The target is a bacterial NifU-like protein.

Target sequence: MQDLTDLYQSVILDHNRRPRNRGKLPTANRVAHGENPSCGDQCTVYLRLDGDRIGDISFDGSGCAISQASASLMTLNLKGKTAPEAEAIYADVHHLVTTGKVDENNLSDLAALAGVHQFPARIKCATLGWHAALNALKGDPITATTETHKD

Starting binder sequence: GFTQKELKDAIEIASYTYAMRNGPPPEFEAEEVEDGIILRFKDKRVYELFRRELEYQLRLMRQ

This is the structural model for those sequences.
């Protein structure tokens, strides 16, 4: 199998069938919840911030195959990172899913998300878990189960 | 057989790979029914190409 499309398909399927880091994280000290109202996808991200680094991270939720695979990939790529590093990784992911262009500096297993750019409605699905993770990094420590904000 | 969620996931992934091989996403209407999903195509070529993608995806999911 030499086709890049087949490789990307296998990555998406693998992460959909065997999601990494799915479930509640008992040691979490940060939690955020996100929903995509257009399709009903939802994702909750649990993380433990150890000083300035993500010591552990998990997700739970329901949604389409793209959103679930993207959240799984997110947990693998953000574990061990600082918040600025996580923001930089997400900037590269956002560029990938909006343009389809794979940079040689490059996102290796995340490159499987390149095809999302052809499905504009799926861009929000692909980014949902990433937004929830970044929100969890910037929110207060756990004080409630639901991350509803009133300003 | 496949569950409704498995069928939806297979259709989504096959649509993804179809678009990567062929350019535009496949156009079809989908109707969920009690024991499956009916896909209706207006373009015979799209049907033939997408069917191959979907059958391959379903085979992978059973391995």
């Amino acid at each position: 199998m030499q086709d890049l499309t087949d490789l990307y398909q296998s990555v998406i399927l693998d992460h959909n069938r065997r999601p990494r880091n799915r479930g509640k994280l008992p040691t979490a000290n940060r939690v955020a919840h996100g929903e995509n109202p257009s399709c009903g996808d939802q994702c909750t991200v649990y993380l433990r911030l150890d000083g300035d680094r993500i010591g552990d991270i998990s997700f739970d939720g329901s949604g389409c195959a793209i959103s679930q695979a993207s959240a799984s990939l997110m947990t693998l790529n953000l574990k061990g990172k600082t918040a600025p590093e996580a923001e930089a990784i997400y900037a590269d992911v956002h560029h990938l899913v909006t343009t389809g262009k794979v940079d040689e500096n490059n996102l290796s297993d995340l490159a499987a998300l390149a095809g999302v750019h052809q499905f504009p409605a799926r861009i929000k699905c692909a980014t949902l878990g990433w937004h929830a993770a970044l929100n969890a990094l910037k929110g207060d420590p756990i004080t409630a189960t639901t991350e509803t904000h009133k300003d | 057989g496949f569950t409704q969620k498995e069928l939806k996931d297979a259709i989504e992934i096959a649509s993804y790979t179809y678009a990567m091989r062929n350019g535009p996403p496949p156009e079809f209407e989908a109707e969920e029914v009690e024991d499956g999903i009916i896909l209706r195509f207006k373009d015979k070529r799209v049907y033939e190409l997408f069917r191959r993608e979907l059958e391959y995806q379903l085979r992978l999911m059973r391995q």

All structures and outcomes described here are predicted by computation, and none has been measured in a laboratory.

## Design 1

How does the starting binder respond to S15->Y + M61->K, in its first and second helices respectively?

The design ranks lower, so the start remains the parent sequence. Binder S15 originally rests against target F119, while binder M61 grazes target L13 and R17. The variant cannot be placed reliably on the target, and neither change can be blamed alone.

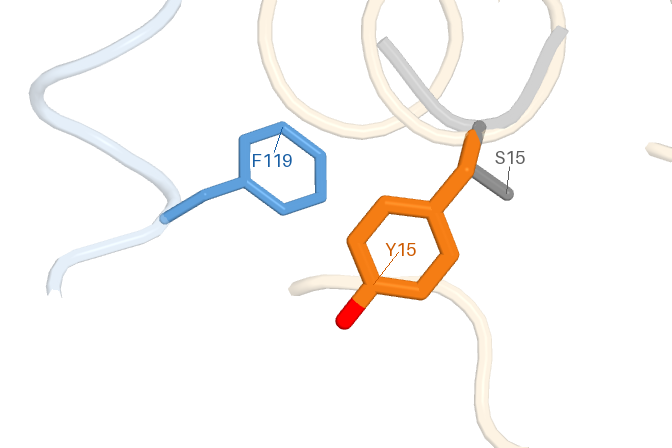
S15->Y near target F119, with the variant overlaid on the earlier pose (old side chain gray, new one orange, target residues blue). In every panel, a dashed line is a polar contact in that particular model; the text goes by what most predictions agree on, which may be fewer bonds.

## Design 2

What does P24->R do in the binder loop after the first helix?

It ranks far higher and becomes the parent sequence. Proline only brushes target Q118, whereas R24 hydrogen-bonds to it through its own backbone. Binder Y16 also gains a hydrogen bond to the backbone of target L113. Removing proline's rigid ring may let the binder settle more favorably, so the benefit need not come from charge.

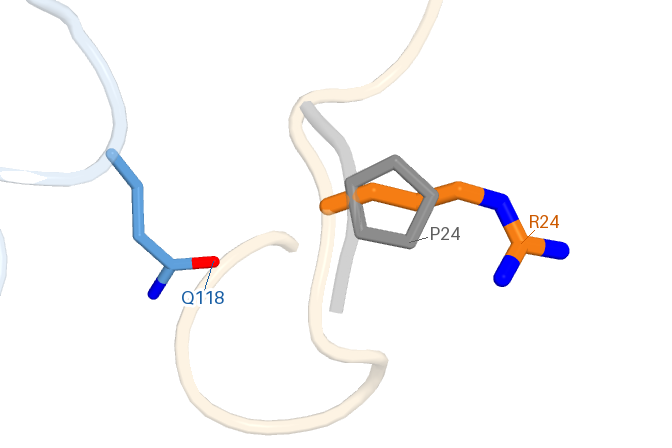
P24->R beside target Q118.

## Design 3

How does R21->Y, in the binder's first helix, fare?

It ranks far lower and is dropped. Binder R21 lies against target T5 and forms a salt bridge with target D6. Tyrosine has no positive charge to pair with that aspartate, a plausible cause, although the variant yields no trustworthy pose to inspect.

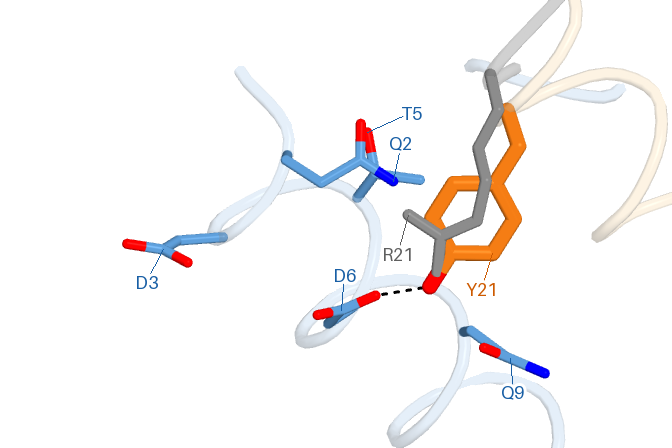
R21->Y with target Q2, D3, T5, D6 and Q9.

## Design 4

What follows when Y16->F removes a hydroxyl from the binder's first helix?

The result ranks far lower. Phenylalanine keeps the ring's contacts with target I66, G115, V116 and F119, but loses tyrosine's hydrogen bonds to the target backbone at A112, L113 and G115. Since the packing survives, the hydroxyl appears to be an important anchor.

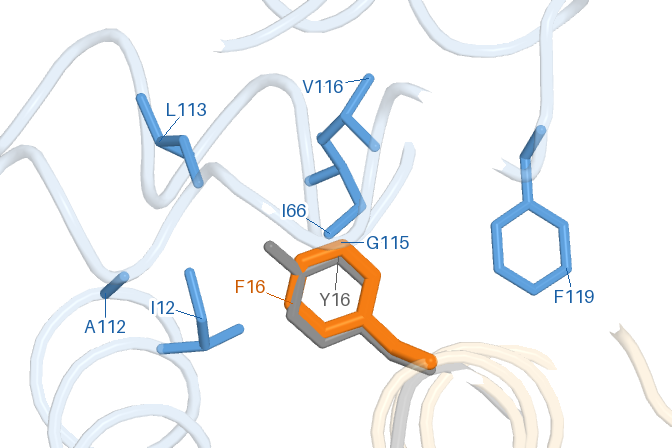
Y16->F among target I66, A112, L113, G115, V116 and F119.

## Design 5

Where does R21->M, with its long, flexible side chain, leave the binder?

It ranks far below the parent sequence, with no dependable placement on the target. Methionine could in principle mimic arginine's hydrocarbon stretch against target T5, but cannot form the salt bridge to target D6. Length and flexibility alone seem insufficient.

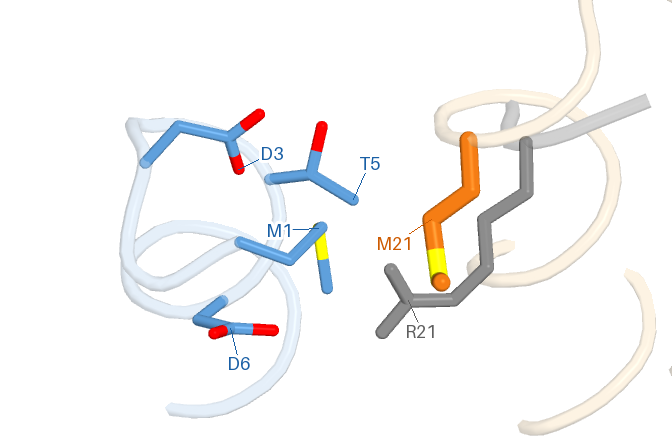
R21->M with target M1, D3, T5 and D6.

## Design 6

What is the effect of A19->G in the binder's first helix?

This design ranks lower. Alanine nestles against target Q118 and F119, and its backbone hydrogen-bonds to Q118. Glycine loses that bond and scarcely reaches either residue. The missing methyl group and glycine's weaker preference for helices may both contribute.

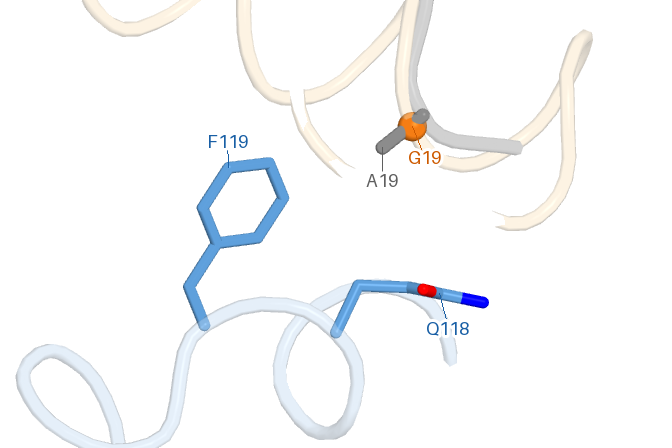
A19->G next to target Q118 and F119.

## Design 7

How does a larger hydrophobic residue, I13->F, do in the binder's first helix?

It ranks far lower. Binder I13 fits among target I12, L13 and A65, while the phenylalanine variant has no reliable pose. Both side chains are nonpolar, so the likely problem is shape, with a broad, rigid ring crowding a space that suits isoleucine.

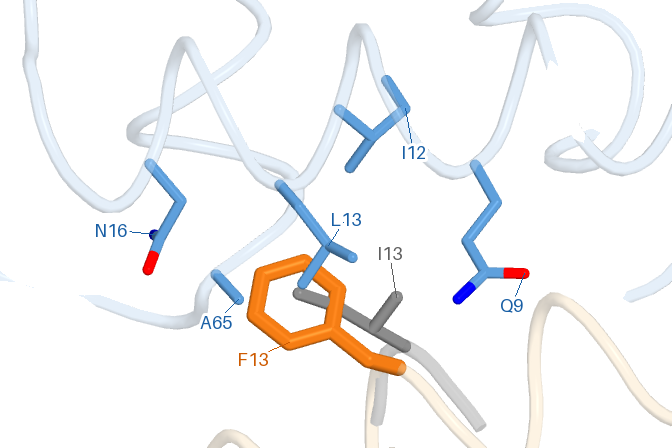
I13->F amid target Q9, I12, L13, N16 and A65.

## Design 8

What comes of Q57->M in the binder's second helix?

The design ranks far higher and is the new parent sequence. Glutamine hydrogen-bonds to target Q9, whereas methionine lies against both Q9 and L13 of the target. Target Q9 now hydrogen-bonds to binder T17 and touches binder Y56, though the backbone of binder Q63 loses its bond to target R17. The gain probably comes from covering a nonpolar leucine while Q9 keeps a polar partner.

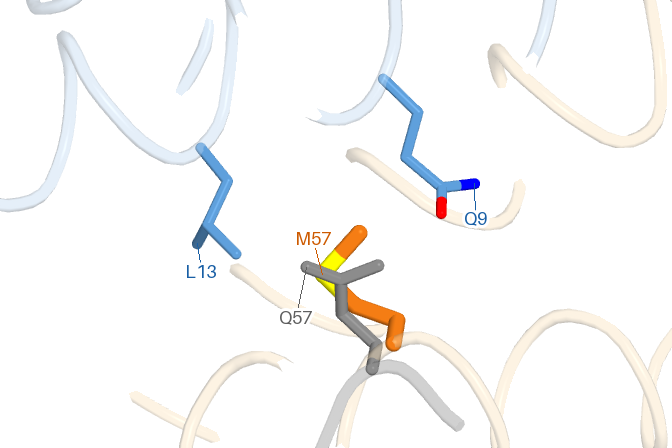
Q57->M beside target Q9 and L13.

## Design 9

Does K42->S, in a binder loop, alter the ranking?

It ranks about the same and is not carried forward. Neither residue contacts the target consistently, which fits that result. Backbone hydrogen bonds appear from binder M20 to target Q118 and from binder Q63 to target R17, without a clear benefit.

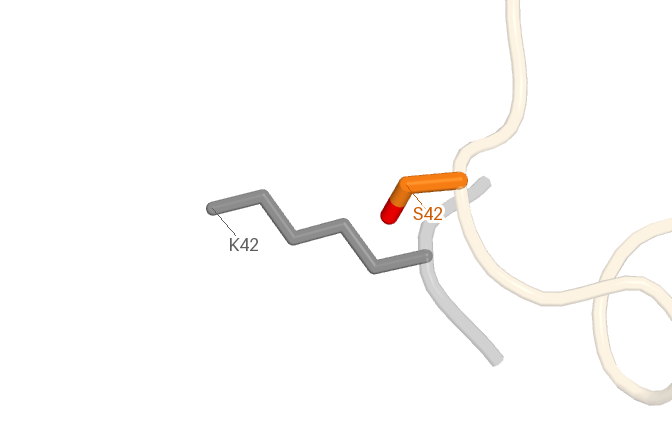
K42->S, with no target residue near enough to show.

## Design 10

What happens with A19->R + R24->E, in the binder's first helix and the following loop?

Together they rank far lower. Binder R19 still touches target Q118 and F119 and hydrogen-bonds to the Q118 backbone, but binder E24 loses arginine's by now faint contact with Q118. Binder S15 and P25 come away from target F119, and binder E12 stops packing against target R122. These losses may outweigh a new salt bridge between binder R21 and target D3, but the two changes cannot be disentangled.

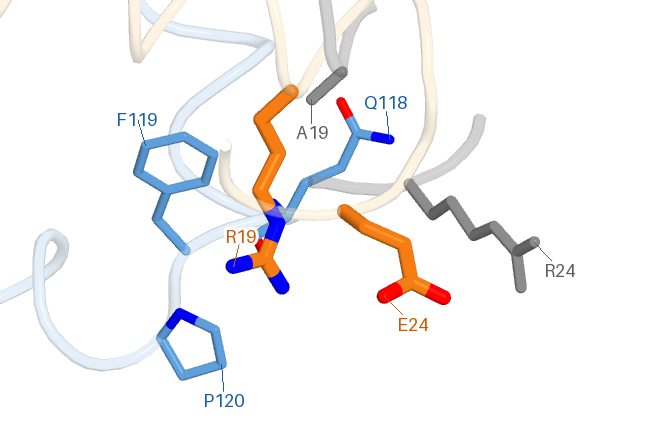
A19->R + R24->E near target Q118, F119 and P120.

## Design 11

How does the binder fare with K8->E + Y56->N, in its first and second helices respectively?

It ranks higher, and both changes enter the parent sequence. Binder position 8 has no lasting target contact before or after, and N56 only skims target Q9, where tyrosine had packed. Binder Y16 gains a hydrogen bond to the backbone of target V116, while binder M61 loses its packing against target L13. The contacts do not clearly explain the gain or assign it to either change.

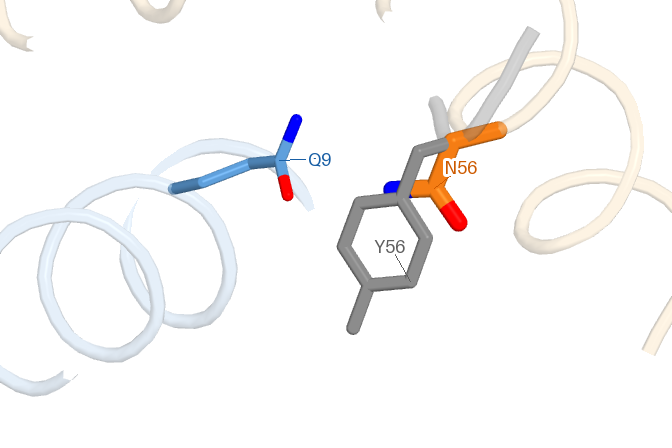
Y56->N beside target Q9.

## Design 12

What about N56->T at the same site in the binder's second helix?

The ranking is essentially unchanged, and N56 stays. Threonine gives up asparagine's marginal contact with target Q9, suggesting that this contact contributes little.

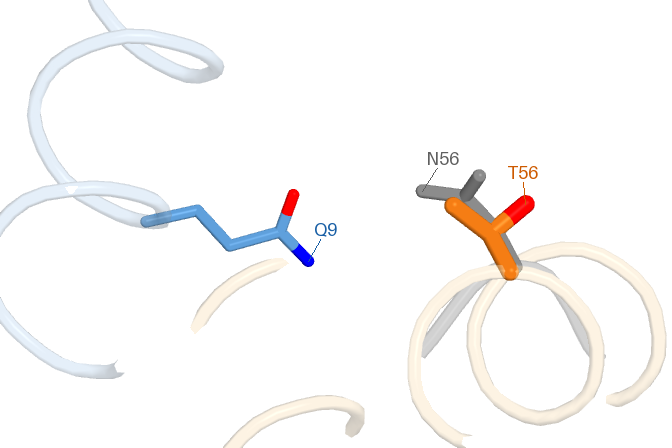
N56->T near target Q9.

## Design 13

Where does A19->P + R21->I, both in the binder's first helix, place the design?

It ranks far lower. P19 still meets target Q118 and F119, and I21 still meets target T5, but the backbone hydrogen bond to Q118 and the salt bridge to target D6 disappear. Contacts shift elsewhere too: binder I13 and E53 pick up target Q9, while binder K5, D9 and E12 lose contacts with target G63, A65 and I66 respectively. Proline may distort the helix, though its effect is inseparable from the lost charge.

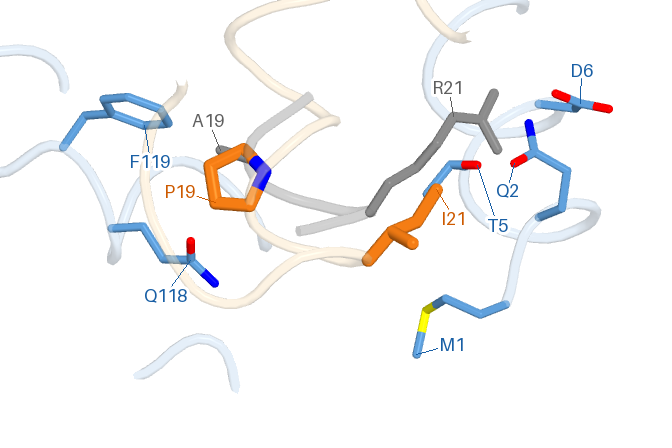
A19->P + R21->I with target T5, D6, Q118 and F119.

## Design 14

How does a small polar residue, Y16->N, compare with the binder's tyrosine?

It ranks far lower. Asparagine hydrogen-bonds to target Y8 and touches target Y8 and F119, but gives up tyrosine's other packing and its bonds to the target backbone at A112, L113, G115 and V116. Binder E12 also loses its salt bridge to target R122. Taken with Y16->F, this suggests that the site needs both the ring's reach and the hydroxyl at its tip.

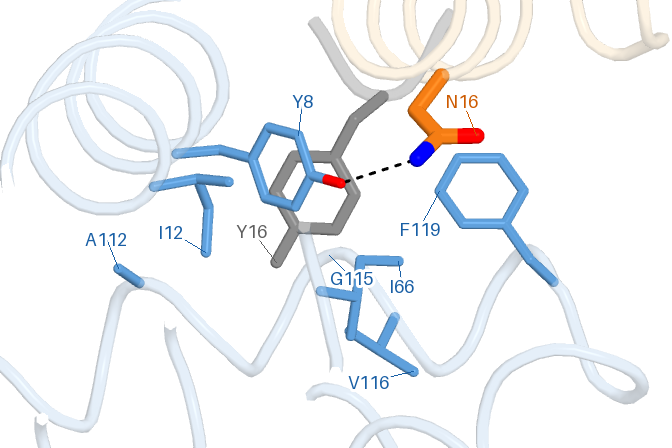
Y16->N among target Y8, I66, A112, G115, V116 and F119.

## Design 15

What results from S15->Y + R24->V, in the binder's first helix and adjoining loop?

The pair ranks lower. Y15 contacts target F119 as serine does, and V24, like arginine, hardly reaches target Q118. Binder A19, however, no longer packs against Q118. Both designs containing Y15 rank lower, hinting that bulk is unwelcome there, but neither tests it alone.

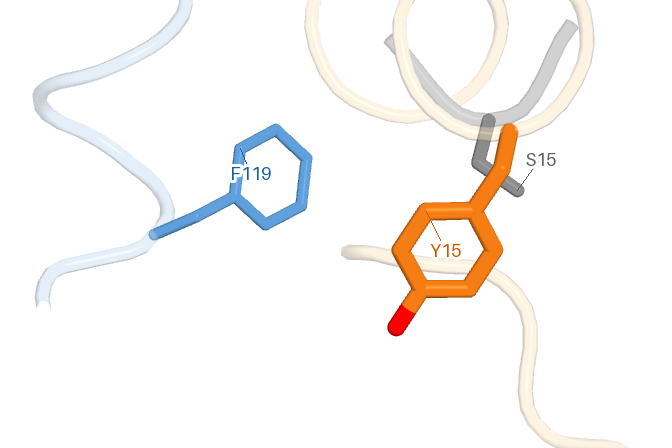
S15->Y beside target F119.

## Design 16

What does the added bulk of A19->L do in the binder's first helix?

The design ranks lower. Leucine still lies against target Q118 and F119, but the backbone hydrogen bond to Q118 is gone. Although binder Y16 gains contact with target I12, binder E12 loses packing with target I66 and R122, as does binder S15 with target F119. The larger side chain may nudge the helix out of position.

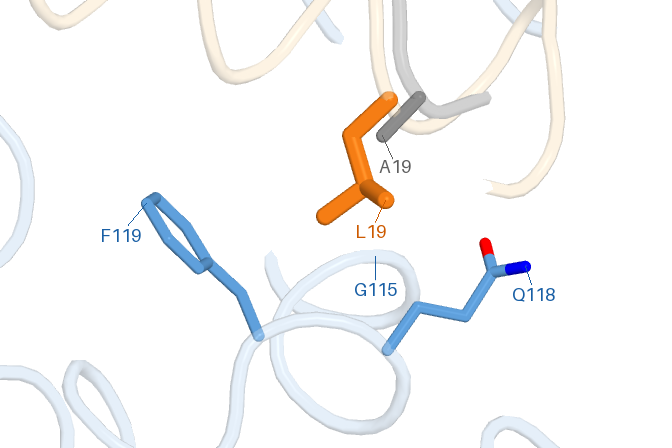
A19->L with target G115, Q118 and F119.

## Design 17

How does the binder respond to R21->Q, which is polar but uncharged?

It ranks lower, so arginine stays. Glutamine preserves the contact with target T5 but not the salt bridge to target D6. Hydrogen bonds from binder Y16 to target V116 and from binder G23 to target Q118 also vanish. Every replacement tried here is neutral and ranks lower, pointing to charge as the likely requirement.

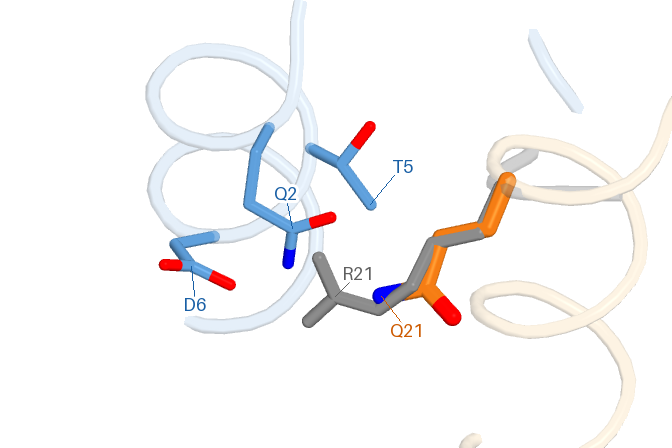
R21->Q near target Q2, T5 and D6.

## What the predictions favor

The best overall is design 11, which carries K8->E + P24->R + Y56->N + Q57->M. It ranks far higher than the start, and its interface is predicted with confidence.

Final binder sequence: GFTQKELEDAIEIASYTYAMRNGRPPEFEAEEVEDGIILRFKDKRVYELFRRELENMLRLMRQ

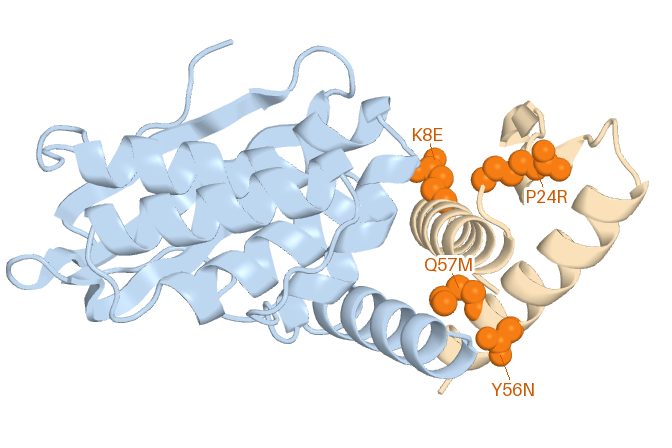
The whole final complex, with the target pale blue, the binder pale orange and side chains that differ from the start as orange spheres.

The binder's first helix carries most of the modelled interface. The predictions favor isoleucine at 13 against target I12, L13 and A65, and tyrosine at 16 to reach the target backbone around A112 to V116. They prefer alanine at 19 beside target Q118 and F119, and arginine at 21 opposite target D6. Binder E12 pairs with target R122 and bonds to the backbone of target A65 and I66, though no design tests an alternative.

Beyond that helix, methionine is favored at binder position 57, covering target Q9 and L13. Arginine is preferred to proline at 24, possibly for backbone freedom. Binder E8 and N56 are supported only as a pair, and position 42 appears to matter little.

The predictions argue against an aromatic ring as bulky as phenylalanine at binder position 13, removing the hydroxyl or ring at 16, shrinking or enlarging residue 19, and neutralizing residue 21. With less certainty, they also disfavor tyrosine at 15.